Student: What are we starting from, and how does it sit?

The target is a bacterial cytochrome c domain-containing protein: MSAKRPQPTPTVLLLGLLSSLPVLADDAQLERGRYLVNIGGCNDCHTAGYLMAPGSIPEDEWLKGDRLGWSGPWGTTYPSNLRLLLPRLSESQWLTLARGANYRPPMPNEKLHIMSDEDLLAIYHLVKHLGPAGEPAPPALPPGQTPPEPVILFPAQPPTD

The starting design is a 63-residue minibinder: QSEEEQMEELMEMMEEYVEKKGGSEEPKDFFEMMMVAYEFGVKDVENAMDQFMKFVEEYEKKQ

Here is the predicted structure of the unmutated complex.
Amino acid sequence: MSAKRPQPTPTVLLLGLLSSLPVLADDAQLERGRYLVNIGGCNDCHTAGYLMAPGSIPEDEWLKGDRLGWSGPWGTTYPSNLRLLLPRLSESQWLTLARGANYRPPMPNEKLHIMSDEDLLAIYHLVKHLGPAGEPAPPALPPGQTPPEPVILFPAQPPTD
Amino acid sequence: QSEEEQMEELMEMMEEYVEKKGGSEEPKDFFEMMMVAYEFGVKDVENAMDQFMKFVEEYEKKQ
Repeated sequence: MSAKRPQPTPTVLLLGLLSSLPVLADDAQLERGRYLVNIGGCNDCHTAGYLMAPGSIPEDEWLKGDRLGWSGPWGTTYPSNLRLLLPRLSESQWLTLARGANYRPPMPNEKLHIMSDEDLLAIYHLVKHLGPAGEPAPPALPPGQTPPEPVILFPAQPPTD
Repeated sequence: QSEEEQMEELMEMMEEYVEKKGGSEEPKDFFEMMMVAYEFGVKDVENAMDQFMKFVEEYEKKQ
């Protein structure tokens, strides 16, 4: 008759399970926010280098704006630093700002207008989770002013005749 | 006639509107939002003016 060895190690499994439960309530919203900033195109412009290296930019570098100008008939615009802007707004202020957005190209204002409140708030809470970082983007330039490098140049206006 | 001068004029208009409404919470909250958006977001006077005009129109309907 062999001696009984009742020394299971269930403690490690129990501690691992208990430590994960308190965070799950917020994780779904953060995951939704990550999805939306990618499929909605926020990272394409508001995260430096994202277009050239999609999926390779570490999350702590997301949405800090860019000094890359987007120049066309509207002048020159720069993607704002959402990491500085959104944490300074209340939820209701963010919803109001997004619903009323009428920025110059190439910002796709209609995407902000048609998103549900829940989806706009998922973006907001992702940005707050990431925390403040970086510097403000440069101010926009009026039409006809030559933009400094780096810049993406859009086609000239169509002929007037 | 610079965009900065235009924004200064717009800010004065918004301040006058807030004062005219006797410090009501909703106009004050809107003005704070626009100041934050201009300072930390996009410096775009046309957007700011458009948002202000829409706010005034909707707020006046509720009064």

Tutor: The structures and the effects of every swap are computed, not measured. The binder's second helix lays M33, V36, A37 and F40 against a largely hydrophobic target patch that includes L84, L85, L89 and L97, while binder D29 hydrogen-bonds to target Q93. Binder V42, in a loop, touches target Y103, and N47 and Q51 on the third helix hydrogen-bond to target backbone. Each step is compared with the baseline, the best design so far.

Student: Binder M33 rests on target Q93, T96 and L97, and F40 on L84, L85 and R88. Do M33→D and F40→Y weaken the interaction?

Tutor: Yes, the prediction is far weaker. No reliable pose emerges. Burying a charge beside L97 is probably costly, though tyrosine's hydroxyl may also hurt.

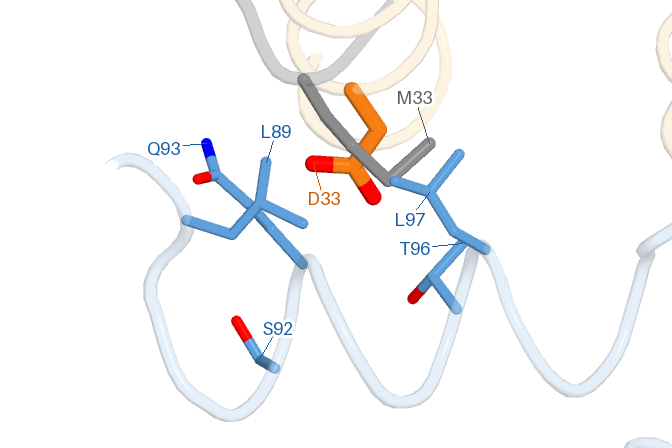
M33→D near target Q93, T96 and L97, with the old side chain gray, the new one orange and target residues blue. Dashes in these pictures mark polar contacts in a single prediction; the discussion ignores those that don't recur across predictions.

Student: Binder E32 grazes target Q93, and loop residue D44 grazes N102, Y103 and R104. After E32→Q and D44→E, is binding more or less avid?

Tutor: Much less avid, the model suggests. It finds no convincing pose, which such slight contacts don't explain.

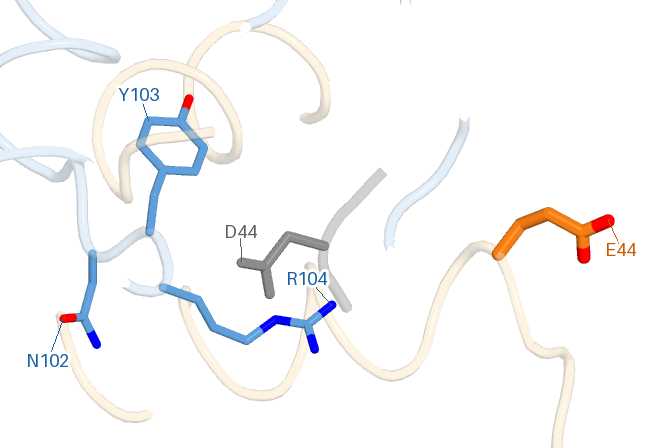
D44→E overlaid on the earlier pose, beside target N102, Y103 and R104.

Student: Assume D29→I and F40→I, changing the binder's hydrogen bonding to Q93 and its ring on the leucines. Is binding predicted to drop?

Tutor: Yes, steeply. The binder sits differently, with I29 hardly reaching Q93 and I40 on target L82, L85 and Y103. Isoleucine's side chain cannot hydrogen-bond, which may loosen the Q93 end.

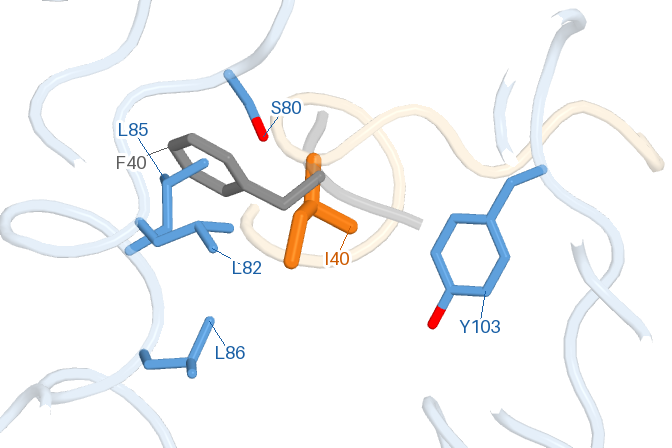
F40→I in the new pose with the old binder overlaid, near target L82, L85 and Y103.

Student: Binder D50, on the third helix, skims target G100 and N102, much as D44 skims that loop. Do D44→G and D50→H weaken the interaction?

Tutor: Yes, greatly, by prediction. The pose changes and neither new residue keeps a steady contact. Perhaps the aspartates support the binder's local shape.

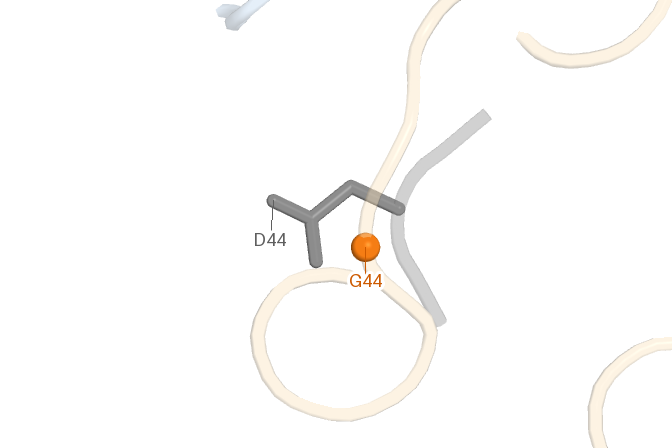
D44→G in the new pose with the old binder overlaid, with no target residue close enough to show.

Student: Binder G41, in the loop, brushes target S80 and L85, while Q51 hydrogen-bonds to the backbone of L97 and G100. More or less avid after G41→S and Q51→L?

Tutor: Far less avid in the model. The pose shifts: S41 brushes Y103 and R104, and L51 lies on G100 and A101. Binder E3 gains a salt bridge to R104, but N47 leaves Y103. Losing glutamine's hydrogen bonds may contribute.

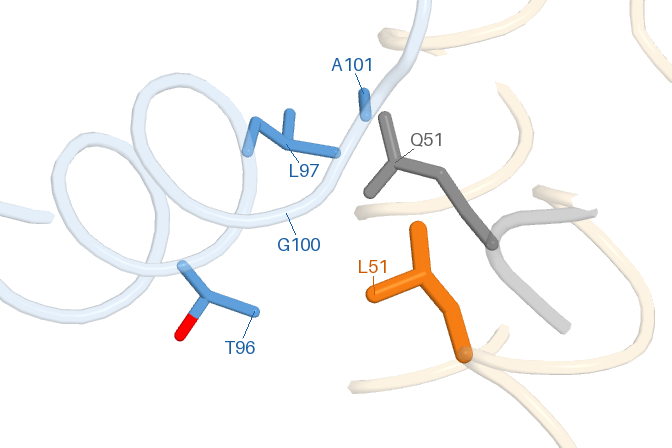
Q51→L near target L97, G100 and A101.

Student: Assume K43→M in the loop and K54→Q on the third helix, where the lysines only graze target P139 and G100 respectively. Is a drop predicted?

Tutor: No, binding is predicted to rise, and both swaps enter the baseline. M43 settles on target A101 and its backbone bonds to R104, while Q54 has no steady contact. Binder E3 and E39 form salt bridges to R104 and R88 respectively, and G41's backbone bonds to R104, although N47 loses Y103 and Q51 loses L97 and G100. Shedding positive charge plausibly suits this arginine-bearing surface.

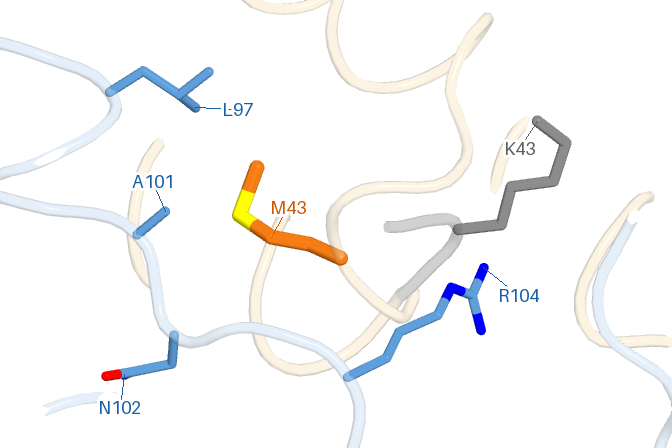
K43→M in the new pose with the old binder overlaid, near target A101, N102 and R104.

Student: Binder F40 now covers L84 and L85, and V42 touches Y103 and pairs its backbone with R104's. Do F40→A and V42→I weaken the interaction?

Tutor: Yes, the computed loss is large. I42 reaches L85, L97 and Y103, but A40 scarcely touches anything, and G41 loses its bond to R104. Alanine is probably too small to cover the leucines.

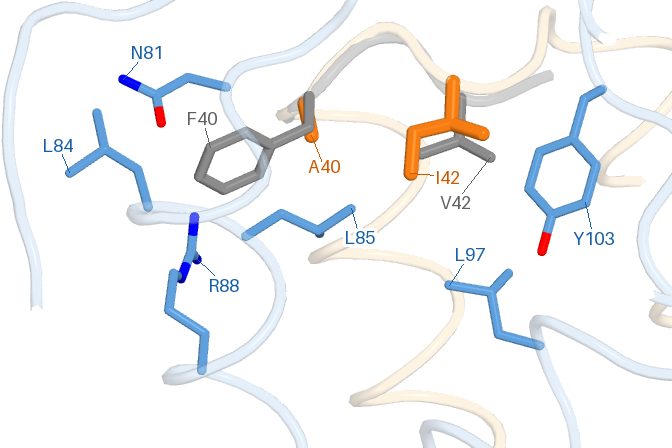
F40→A and V42→I near target L84, L85, L97 and Y103.

Student: Binder D29 and G41 bond through their backbones to Q93 and R104 respectively. More or less avid after D29→S and G41→D?

Tutor: More avid, the model suggests, so both join the baseline. S29 keeps the backbone bond and adds a side-chain bond to Q93. D41 keeps its backbone bond too, lies against R104 in a salt bridge, and bonds to target A140's backbone. The charge pairing looks helpful, but either swap could account for the gain.

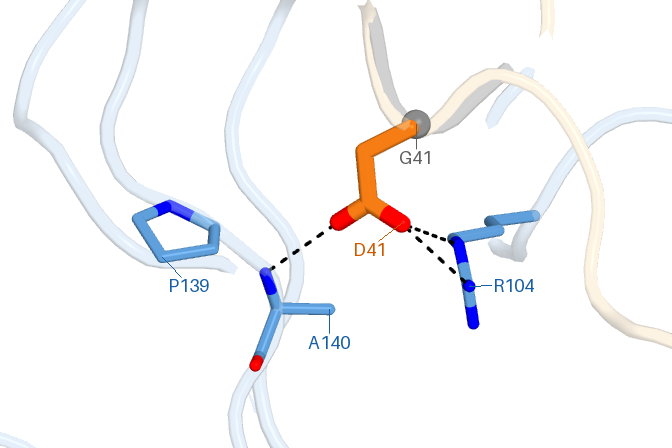
G41→D near target R104, P139 and A140.

Student: Assume D41→V, at that R104 contact, and Q51→E, where the glutamine now bonds to T96's backbone and touches A101. Is a drop predicted?

Tutor: Yes, a severe one, with no dependable pose. Valine cannot form the salt bridge, and glutamate cannot donate a hydrogen bond to a backbone carbonyl, so both are suspects.

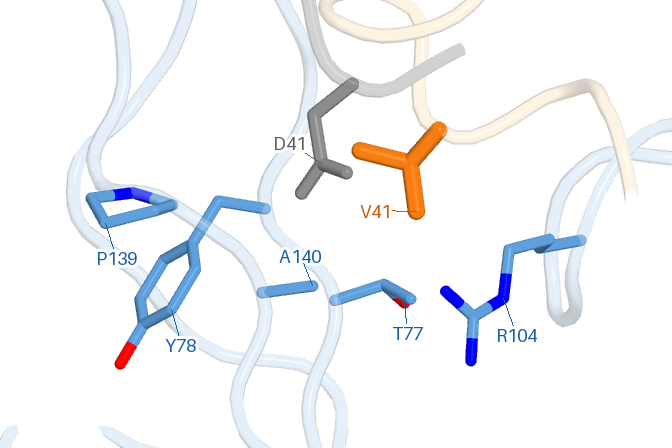
D41→V near target R104, P139 and A140.

Student: Binder E39 forms a salt bridge with R88, and D44 just brushes R104. Do E39→D and D44→E weaken the interaction?

Tutor: Yes, it is predicted to be much weaker. In a different pose, D39's backbone bonds to target N102 and E44 has no steady partner. Both charges are preserved, so side-chain length may matter.

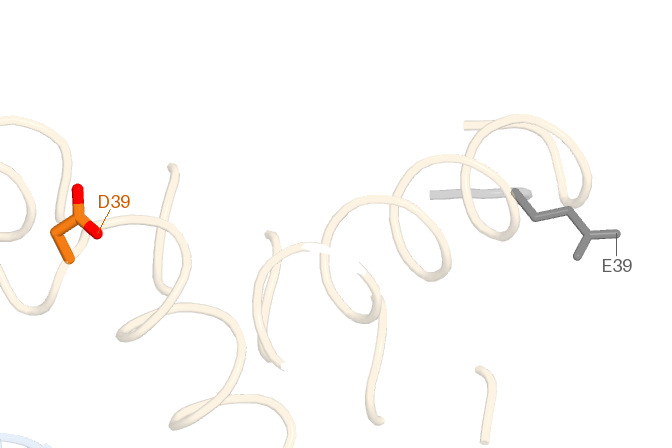
E39→D in the new pose with the old binder overlaid, with no target residue close enough to show.

Student: Binder V36 sits on R88 and L89, and V42 on Y103. More or less avid after V36→I and V42→L?

Tutor: Apparently neither; predicted binding is about level, and the baseline stays. The old contacts persist and L42 adds L85. Both sites seem to accept slightly larger aliphatic groups.

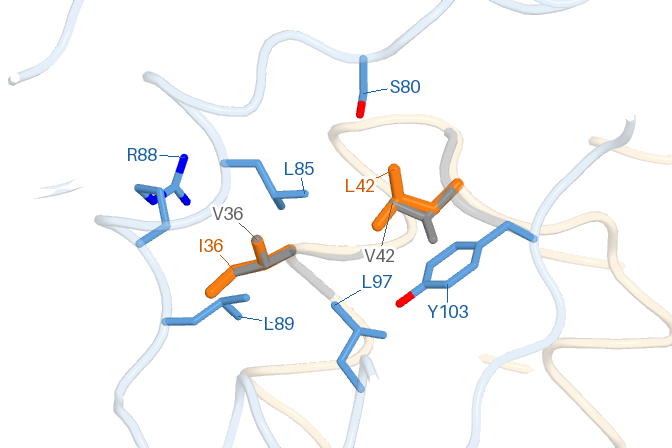
V36→I and V42→L near target L85, R88, L89 and Y103.

Student: Assume E3→Q, at the first helix's salt bridge with R104, and V36→F, against R88 and L89. Is a drop predicted?

Tutor: Yes, a large one. F36 keeps those neighbors, but Q3 loses its partner. Binder E32 and Q51 gain contacts, while D41's packing on R104, V42's backbone bond and M43's contact with A101 vanish. The lost charge or the ring's bulk may unseat the loop.

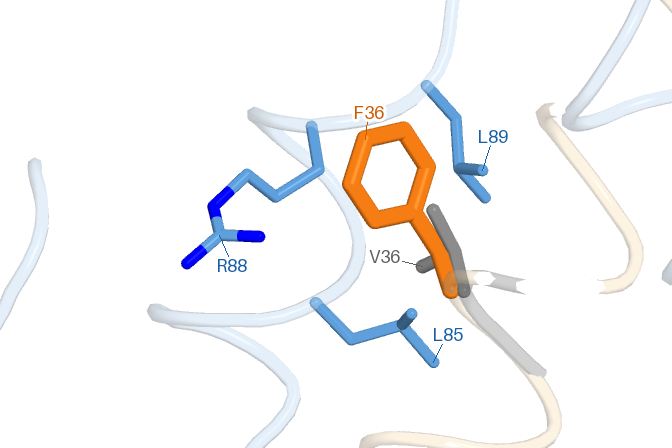
V36→F near target L85, R88 and L89.

Student: Binder S29 hydrogen-bonds to Q93, and F40 covers L84 and L85. Do S29→P and F40→L weaken the interaction?

Tutor: Yes, it weakens in the prediction. P29 retains only the backbone bond. L40 keeps both leucines and adds target P136, but despite new packing elsewhere, binder E3, D41 and V42 each lose an interaction with R104. That loosening may explain the decline.

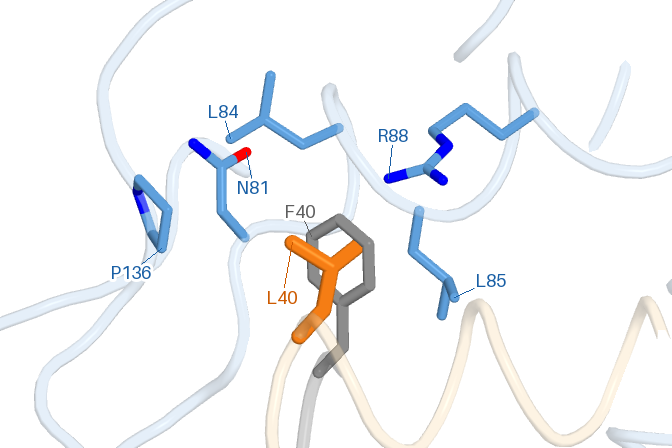
F40→L near target L84, L85 and P136.

Student: With E3 paired to R104 and E32 grazing Q93, is binding more or less avid after E3→D and E32→Y?

Tutor: Less avid, as modelled. Y32 hydrogen-bonds to R88, but D3 has no steady contact, and binder Q51 trades its T96 bond for contact with G100. Aspartate may be too short to reach R104.

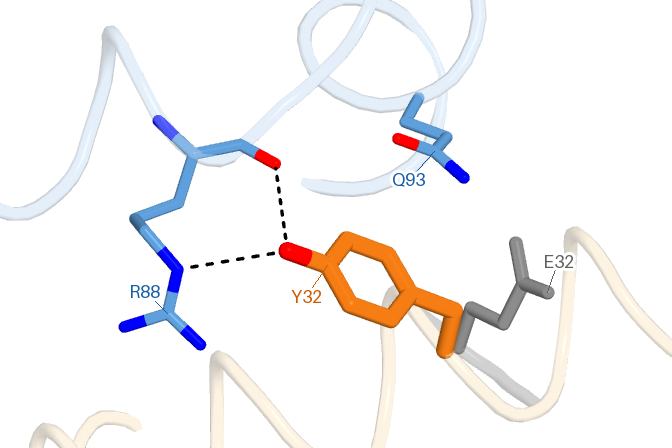
E32→Y near target R88 and Q93.

Student: Assume M33→K, against Q93, T96 and L97, and F40→P, against L84 and L85. Is a drop predicted?

Tutor: Yes, a sharp one, and no credible pose remains. Lysine would bring charge to a greasy patch, and proline probably disrupts the helix as well as removing the ring.

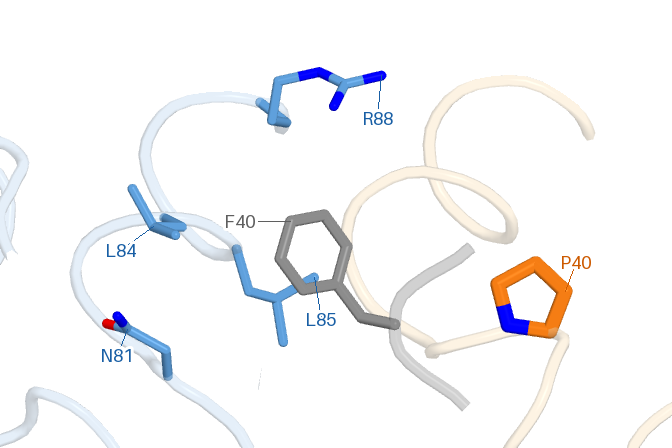
F40→P overlaid on the earlier pose, near target L84, L85 and R88.

Student: Binder S29 bonds to Q93, and Q51 to T96's backbone. Do S29→T and Q51→N weaken the interaction?

Tutor: Yes, the model has it weaker. T29 touches Q93 and keeps the backbone bond but not the side-chain one. N51 bonds to G100's backbone instead, as binder N47 now does too. The shorter amide perhaps cannot reach T96.

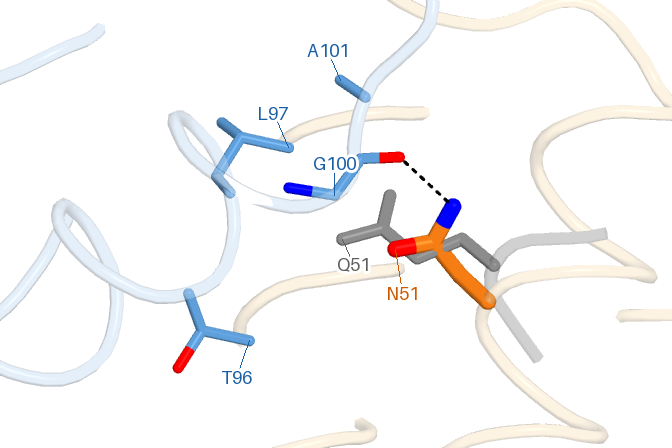
Q51→N near target T96, G100 and A101.

Student: Binder D41 holds R104 and A140, while D44 skims R104. More or less avid after D41→Y and D44→E?

Tutor: Far less avid by prediction, with no trustworthy pose. Tyrosine gives up the salt bridge, but D44→E has accompanied large losses before, so the cause is ambiguous.

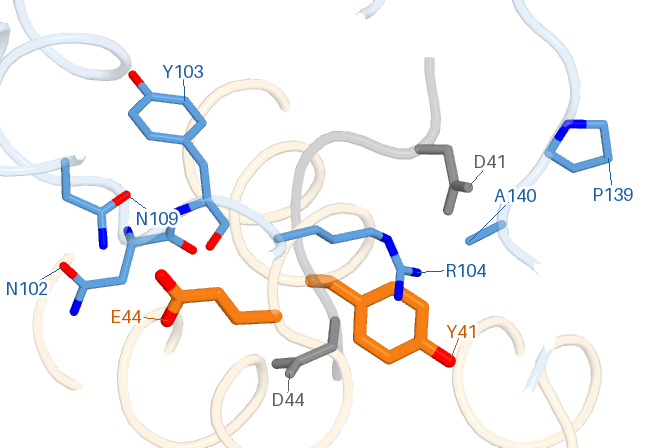
D41→Y and D44→E overlaid on the earlier pose, near target Y103, R104 and A140.

Student: Assume E32→D, at the light contact with Q93, and N47→L, where asparagine touches N102 and bonds to its backbone. Is a drop predicted?

Tutor: Yes, binding is predicted to fall. D32 still grazes Q93, and L47 touches N102 without the hydrogen bond, a plausible source of the loss.

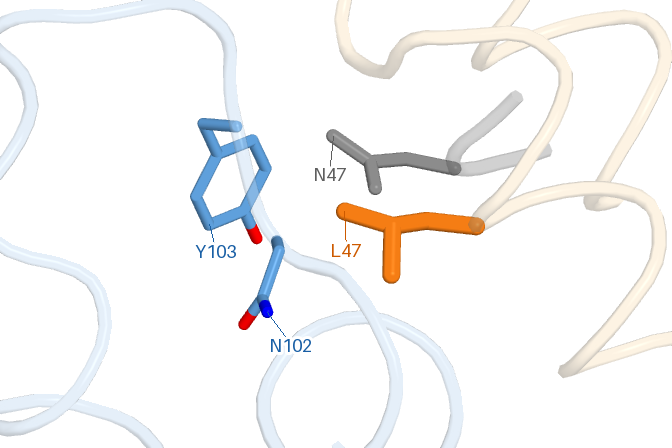
N47→L near target N102 and Y103.

Student: Which design comes out best?

Tutor: The one carrying D29→S, G41→D, K43→M and K54→Q. It is predicted to bind far better than the start, with a confidently modelled interface.

Its sequence is: QSEEEQMEELMEMMEEYVEKKGGSEEPKSFFEMMMVAYEFDVMDVENAMDQFMQFVEEYEKKQ

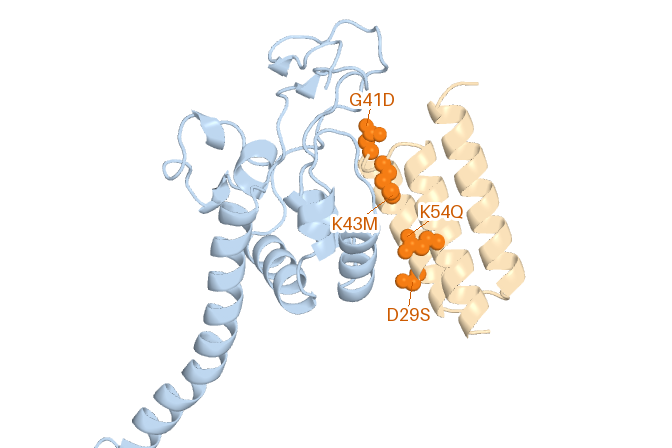
The final complex, with the target pale blue, the binder pale orange and side chains changed from the start as orange spheres.

Student: So what does this target want from a binder?

Tutor: Swaps came in pairs, so single positions remain inferences. The predictions favor hydrophobic cover for the target's leucines: methionine at binder position 33, phenylalanine at 40, and modest aliphatic groups at 36 and 42, with M43 on target A101. Around that, they favor acids that reach the arginines, binder E3 and D41 for R104 and E39 for R88, plus loop backbone bonds to R104. At the edges they favor hydrogen bonders: binder S29 for Q93, and N47 and Q51 for target backbone.

They disfavor charge at 33, replacing F40, shortening the glutamates at 3 and 39, and trading polar contacts for greasy ones. Binder D44 also seems best kept, since despite its slight contact, every variant that changed it fared far worse.